Engineer: The target is a SAM-dependent methyltransferase from an Erysipelotrichaceae bacterium.

Target sequence: MLDIRLQTIYDMLKKGMIVADIGSDHAFLPIELVKTGKSEKVYACEIADGPLLRAKNNIEKYGFSDKVIAIKSDGLNNVPIDTEAIVIAGVGFYTAKKIFEDNLSRLDKFKQIIIQVNSDIDLLRKWISDNNFTIENEIIVKKRHYYTIIEISTKYNEGYNSKELLFGPILMKTKTDVYIEYLNKELIKYKKILPKVDDNKKEEINKIIKFINEILK

Starting minibinder: MPELSALEEIRSLLFTAEVLDLLDADDISSSDGRQAIYDLKHGAAANEAYVTAQRAAGNDSDEVRDAARLLAELRDVIARLEEKAREVRRQ

A model of the two together, with the target as the first chain:
């Protein structure tokens, strides 16, 4: 059974895609995709031999060696050409950026690109914006922490403003209960620190507080 | 360049760390605080790798030197955050 983060990624994937899960670790998402029949073939990709062996062992243990293929790949470098959707989850922003930039021209070949970064999601959104890519969907979930999963495409977008980069252009529209809870926690945090910051930082913190209040209105 | 520069990325990480450093020790030691420290450490490591690669390629620009300096500041703040979190756990 997938945790809420992996289950959300599973739910976002369209049925019938050949999927590559980049940094799959234990291959839980790949195995679930083929076990349920959502995908007929999935690549479980790992950069290092240790994680690759763990993925291979789980794939064999659960009996899906004919449909889940473990591949040693540095990001997208060895992802097979028949791949239709990619998942890049549980990584830092810099890792995600490197994965994309090493194969930037290939991104328009994928029908779905799903990303979950552990931190600095505003930097990820800025990278997407600077490349004139489109944020197609955003879902925020909570386990012990908040996780935001983003779907993007290479469809042209003229860019996102600073509020959208910080707080999510799709999340701001859908305003789910989890998102509102997240914003209220952020608001409390910034209000706590405002009296403690130097005068030169007060303007930036007040701007963030203003954005949160506008979204919550 | 259409992409975020390494200096802008490092400044963003440093801002996040400085915000955390202003929170009290209980906030820093919480589940959310520990995750934020972990994420800062990963961002710092990635940028240290970038600076190392630039220097190995012979790049001695002011940009690379400034990045190294800001990374040293970021490491110092992260170390303070980790110490604050450890002190709460000992209590």
């Amino acid at each position: 059974m997938l945790d809420i983060r992996l289950q959300t990624i599973y739910d976002m994937l369209k049925k019938g895609m050949i999927v590559a899960d980049i940094g799959s670790d234990h291959a839980f998402l790949p195995i679930e995709l083929v076990k349920t029949g959502k995908s007929e073939k999935v690549y479980a990709c790992e950069i290092a031999d240790g994680p690759l062996l763990r993925a291979k062992n789980n794939i064999e243990k659960y009996g899906f060696s004919d449909k889940v293929i473990a591949i040693k790949s540095d990001g997208l470098n060895n992802v097979p050409i028949d791949t239709e959707a990619i998942v890049i989850a549980g990584v830092g922003f810099y890792t995600a950026k490197k994965i994309f930039e090493d194969n930037l021209s290939r991104l328009d070949k994928f029908k779905q690109i799903i990303i979950q970064v552990n931190s600095d999601i505003d930097l990820l959104r800025k990278w997407i914006s600077d490349n004139n890519f489109t944020i197609e969907n955003e879902i925020i979930v909570k386990k012990r922490h908040y996780y935001t999963i983003i779907e993007i495409s290479t469809k042209y977008n003229e860019g996102y403003n600073s509020k959208e980069l910080l707080f999510g252009p799709i999340l701001m529209k859908t305003k789910t209960d989890v998102y509102i809870e997240y914003l209220n926690k952020e608001l409390i945090k910034y209000k706590k620190i405002l009296p403690k910051v130097d005068d030169n930082k007060k303007e930036e913190i007040n701007k963030i507080i203003k954005f949160i209040n506008e979204i919550l209105k | 360049m259409p992409e975020l520069s390494a200096l802008e990325e490092i400044r963003s990480l440093l801002f996040t760390a400085e915000v955390l450093d202003l929170l009290d020790a209980d906030d820093i030691s919480s589940s959310d605080g520990r995750q934020a420290i972990y994420d800062l450490k990963h961002g710092a490591a990635a940028n240290e790798a970038y600076v190392t690669a630039q220097r190995a390629a012979g790049n001695d620009s002011d940009e690379v030197r400034d990045a190294a300096r800001l990374l040293a500041e970021l490491r110092d703040v992260i170390a303070r955050l980790e110490e604050k979190a450890r002190e709460v756990r000992r209590q």

Analyst: Every structure and outcome here is a computed prediction, with no laboratory measurement behind it.

Engineer: Does the binder mutant E3S/D39N improve binding? E3, in a loop, has no stable contact, and D39, in helix 3, grazes target N118 and S119.

Analyst: Yes, predicted binding improves, making this the best design so far. S3 hydrogen-bonds to target W127, and N39 to target S119. Shedding negative charge near the target's acidic residues may help, but neither mutation can take the credit alone.

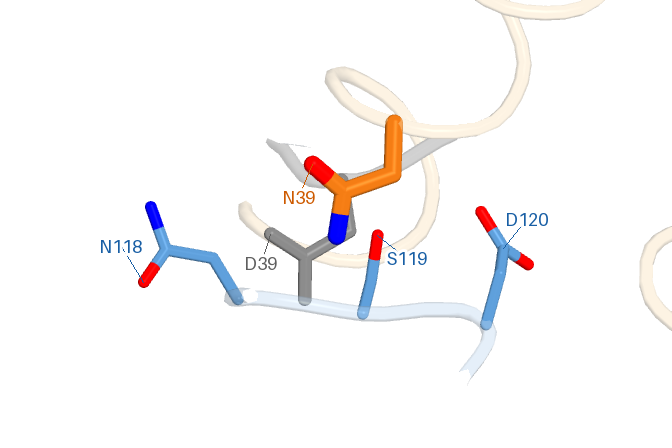
D39N beside target N118, S119 and D120, with the old side chain gray, the new one orange and target residues blue. Each close-up shows one of several predicted models, with close polar atoms joined by dashes; the text counts only contacts that most of the models share.

Engineer: Does adding Q35F damage binding? Q35, in helix 3, currently has no steady partner.

Analyst: It doesn't; predicted binding improves greatly, and F35 is carried forward. Its ring lies against target N118 and H145, probably supplying a broad, rigid surface that flexible glutamine lacks. The gain comes despite binder N39 losing its hydrogen bond.

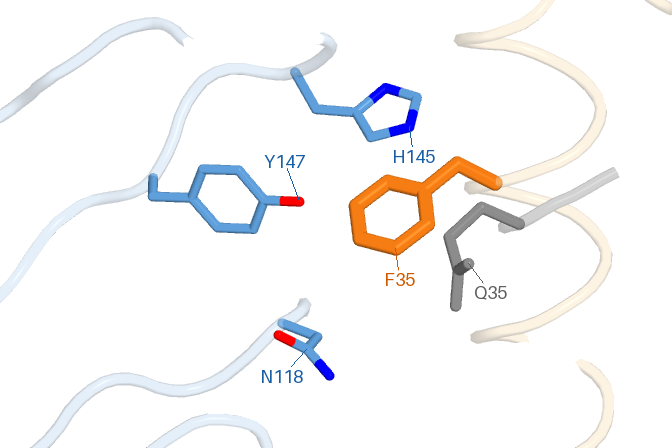
Q35F with target N118, H145 and Y147.

Engineer: Does V19S do anything to binding? This helix 1 valine rests against target Y190 and I193.

Analyst: Yes, it is predicted to weaken it, so valine stays. Serine only brushes I193, and is likely too small and polar for this hydrophobic patch.

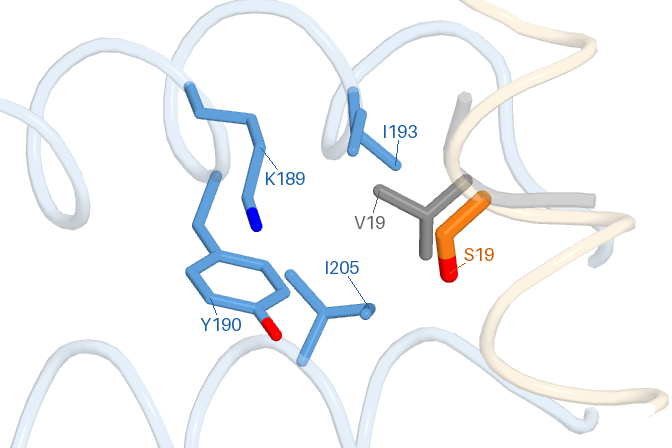
V19S with target K189, Y190, I193 and I205.

Engineer: Does N47L disrupt the association? N47, in helix 3, makes no lasting target contact.

Analyst: No, the modelled association is essentially unaffected, and N47 remains. Both L47 and binder Y50 now meet target Y94, so extra contact need not bring a benefit.

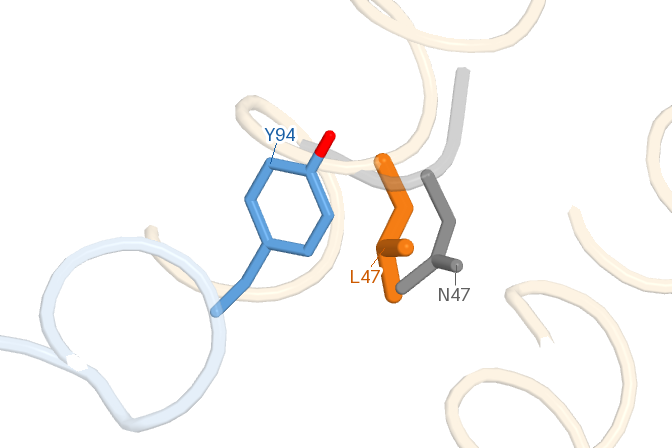
N47L with target Y94.

Engineer: F15L: keep or toss? F15, in helix 1, nestles against target E204, I205 and I208.

Analyst: Toss; predicted binding worsens. Leucine just skims E204 and loses both isoleucines. Being hydrophobic is apparently not enough without the ring's reach.

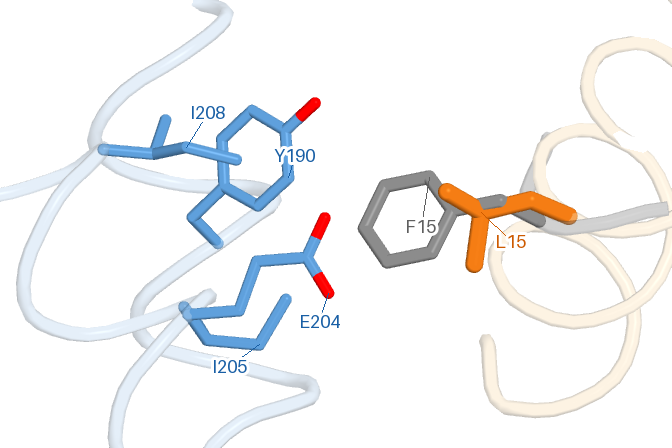
F15L with target Y190, E204, I205 and I208.

Engineer: What affinity change is expected for F35S, replacing the ring against target N118 and H145?

Analyst: A large predicted decrease, so F35 stays. Serine holds neither contact, presumably because it is too short to span the gap.

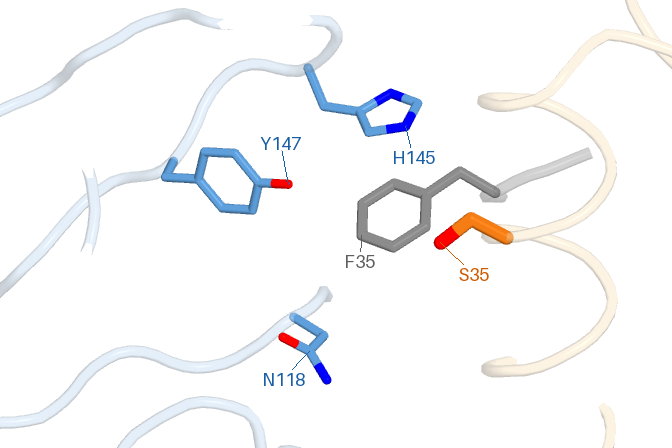
F35S with target N118, H145 and Y147.

Engineer: Does D27W improve binding? D27, in helix 2, forms a salt bridge with target K192.

Analyst: No, predicted binding is far worse, and D27 is retained. Tryptophan finds no stable partner, suggesting that its bulk cannot make up for the lost charge pair.

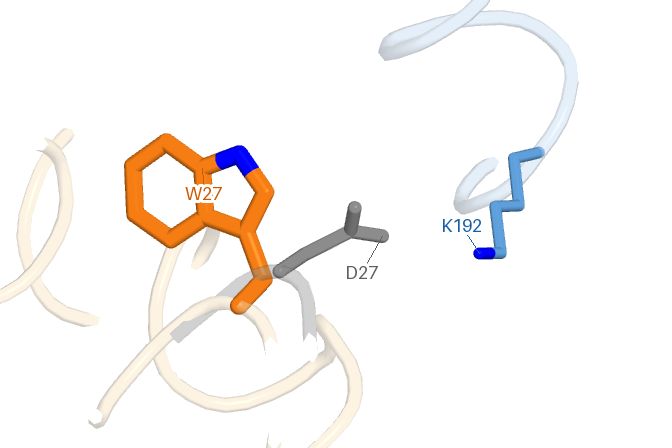
D27W with target K192.

Engineer: Does L13Q damage binding? L13, in helix 1, has only a glancing contact with target D120.

Analyst: It does; predicted binding suffers, so leucine stays. Glutamine makes no steady contact, and binder E18 loses its packing against target K201. These small changes don't clearly explain the result.

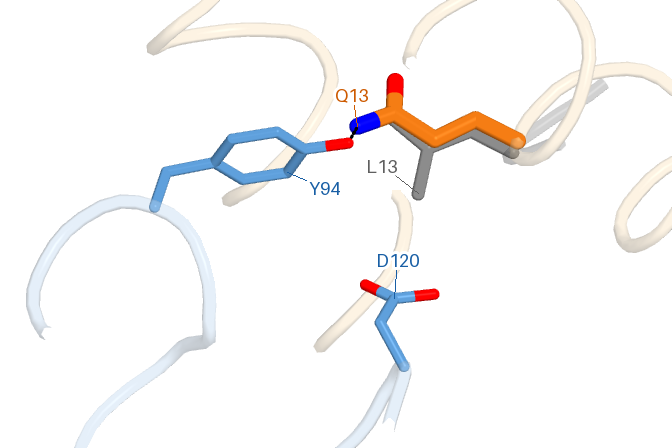
L13Q with target Y94 and D120.

Engineer: Does D32P have any effect? D32, in helix 3, hydrogen-bonds to target H145 and forms a salt bridge with target K185.

Analyst: Yes, predicted binding weakens sharply, and the mutant is dropped. Its placement on the target is too uncertain to read contacts from. Proline can form neither interaction and may also distort the helix.

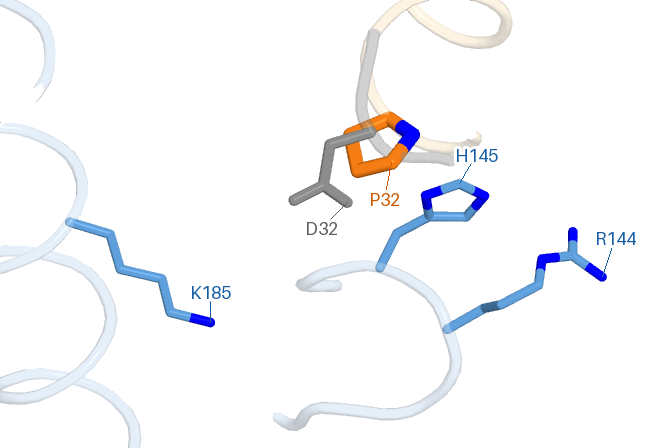
D32P with target R144, H145 and K185.

Engineer: Does N39S disrupt the association? N39 sits against target N118 and S119.

Analyst: Yes, the modelled association is weaker, so N39 remains. Serine hydrogen-bonds to S119 but loses the packing, which may matter more. Binder E8 also ends up near target D130, a potentially repulsive pairing.

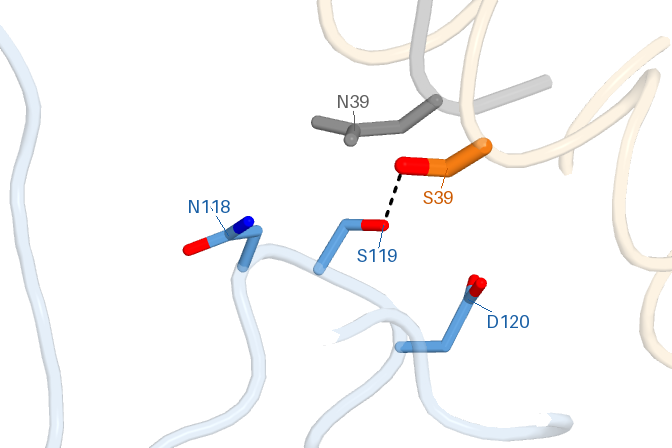
N39S with target N118, S119 and D120.

Engineer: Keep or toss E9R? E9, in helix 1, lies against target F93 and Y94 and forms a salt bridge with target K97.

Analyst: Either; predicted binding is about the same, so E9 stays for now. Arginine still touches Y94 but puts positive charge near K97. New links may compensate: a salt bridge from binder E8 to target K126, and a hydrogen bond from binder N47 to Y94.

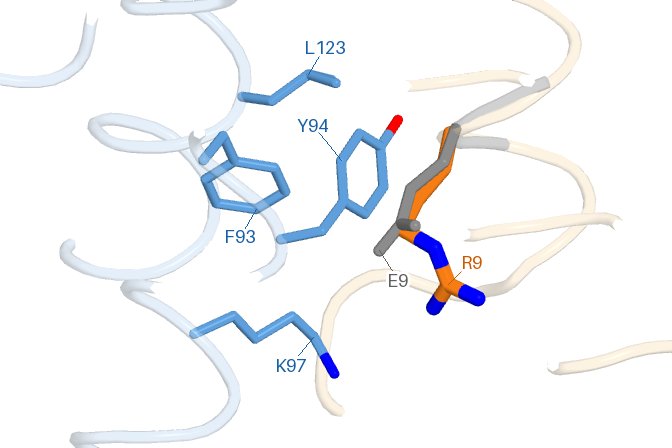
E9R with target F93, Y94, K97 and L123.

Engineer: What affinity change is expected for E9I, at that same glutamate beside target F93, Y94 and K97?

Analyst: A predicted increase, and this becomes the best design so far. Isoleucine fits against F93 and K97, probably using the lysine's hydrocarbon stem. With opposite charges faring alike here, nonpolar packing seems more valuable than the salt bridge.

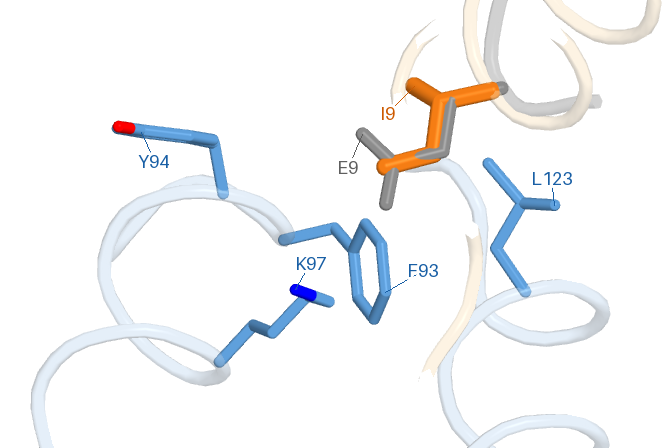
E9I with target F93, Y94, K97 and L123.

Engineer: Does M1Q improve binding? M1, in the opening loop, leans on target L104.

Analyst: No, it is predicted to be roughly neutral, and M1 remains. Glutamine lets go of L104, so that terminal contact probably contributes little.

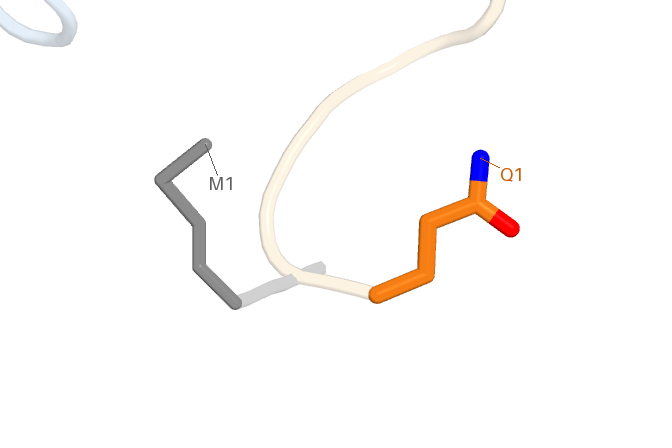
M1Q, with the old binder laid onto the new pose and no target residue close enough to draw.

Engineer: Does T16N/A46V damage binding? T16, in helix 1, has no regular partner, while A46, in helix 3, touches target Y94.

Analyst: It doesn't; predicted binding holds steady, and neither mutation is adopted. N16 grazes target D120, V46 still meets Y94, and binder I9 reaches Y94 too. Both changes may be tolerated, or their effects may cancel.

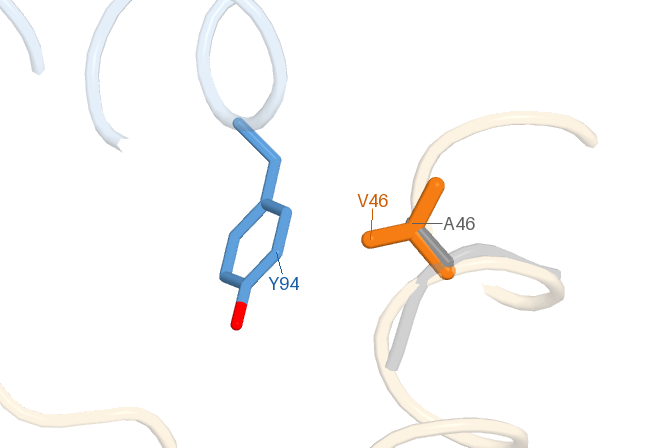
A46V with target Y94.

Engineer: Does F35T make a difference? F35 still rests against target N118 and H145.

Analyst: Yes, predicted binding falls steeply, so phenylalanine is kept. Threonine makes only faint contact with H145. Like glutamine and serine, it probably lacks the broad nonpolar face this spot favors.

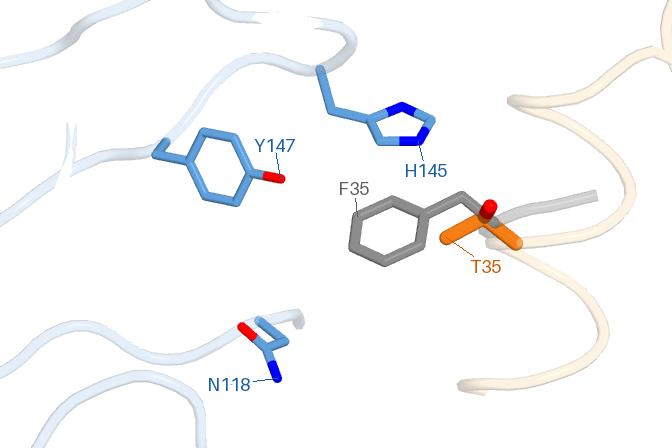
F35T with target N118, H145 and Y147.

Engineer: Does S3T disrupt the association? The loop residue S3 now just brushes target K97 and E101.

Analyst: No, the modelled association is about unchanged, and S3 stays. Threonine instead contacts target D130 and hydrogen-bonds to target N131, suggesting an adaptable loop with interchangeable partners.

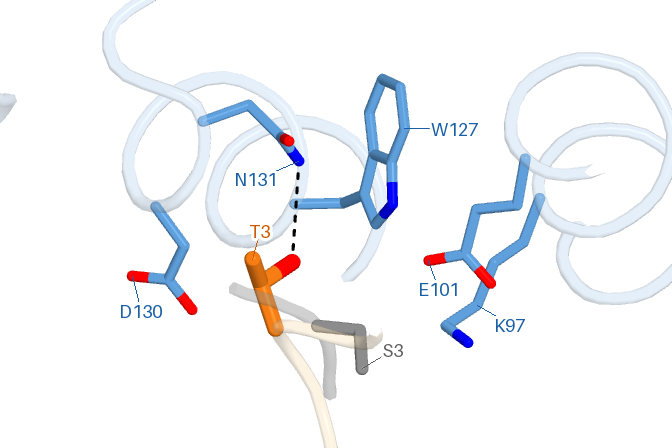
S3T with target K97, E101, W127, D130 and N131.

Engineer: Which design comes out best overall?

Analyst: The one carrying E3S/E9I/Q35F/D39N, with a confidently modelled interface and predicted binding far better than the start's.

Final sequence: MPSLSALEIIRSLLFTAEVLDLLDADDISSSDGRFAIYNLKHGAAANEAYVTAQRAAGNDSDEVRDAARLLAELRDVIARLEEKAREVRRQ

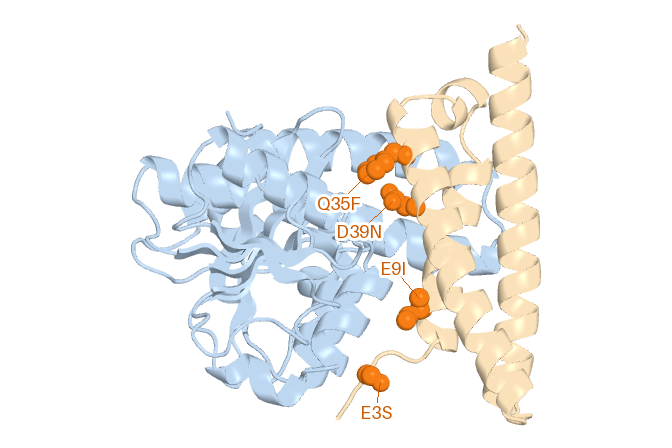
The whole final complex, with the target pale blue, the binder pale orange and side chains that differ from the start as orange spheres.

Engineer: What does this target want from a binder?

Analyst: The predictions favor phenylalanine at binder position 35, against target N118 and H145, and at 15, against target E204, I205 and I208. They favor branched hydrophobic residues at 19, by target Y190 and I193, and at 9, by target F93 and K97. Aspartates at 27 and 32 pair with target K192 and K185, though each is tested against only one drastic replacement. Asparagine suits 39, beside target S119, and leucine is preferred to glutamine at 13 for unclear reasons.

The predictions argue against smaller side chains at 15, 19, 35 and 39, and against trading those salt bridges for tryptophan or proline. Position 1 looks forgiving, and the added contacts with target Y94 bring no evident gain.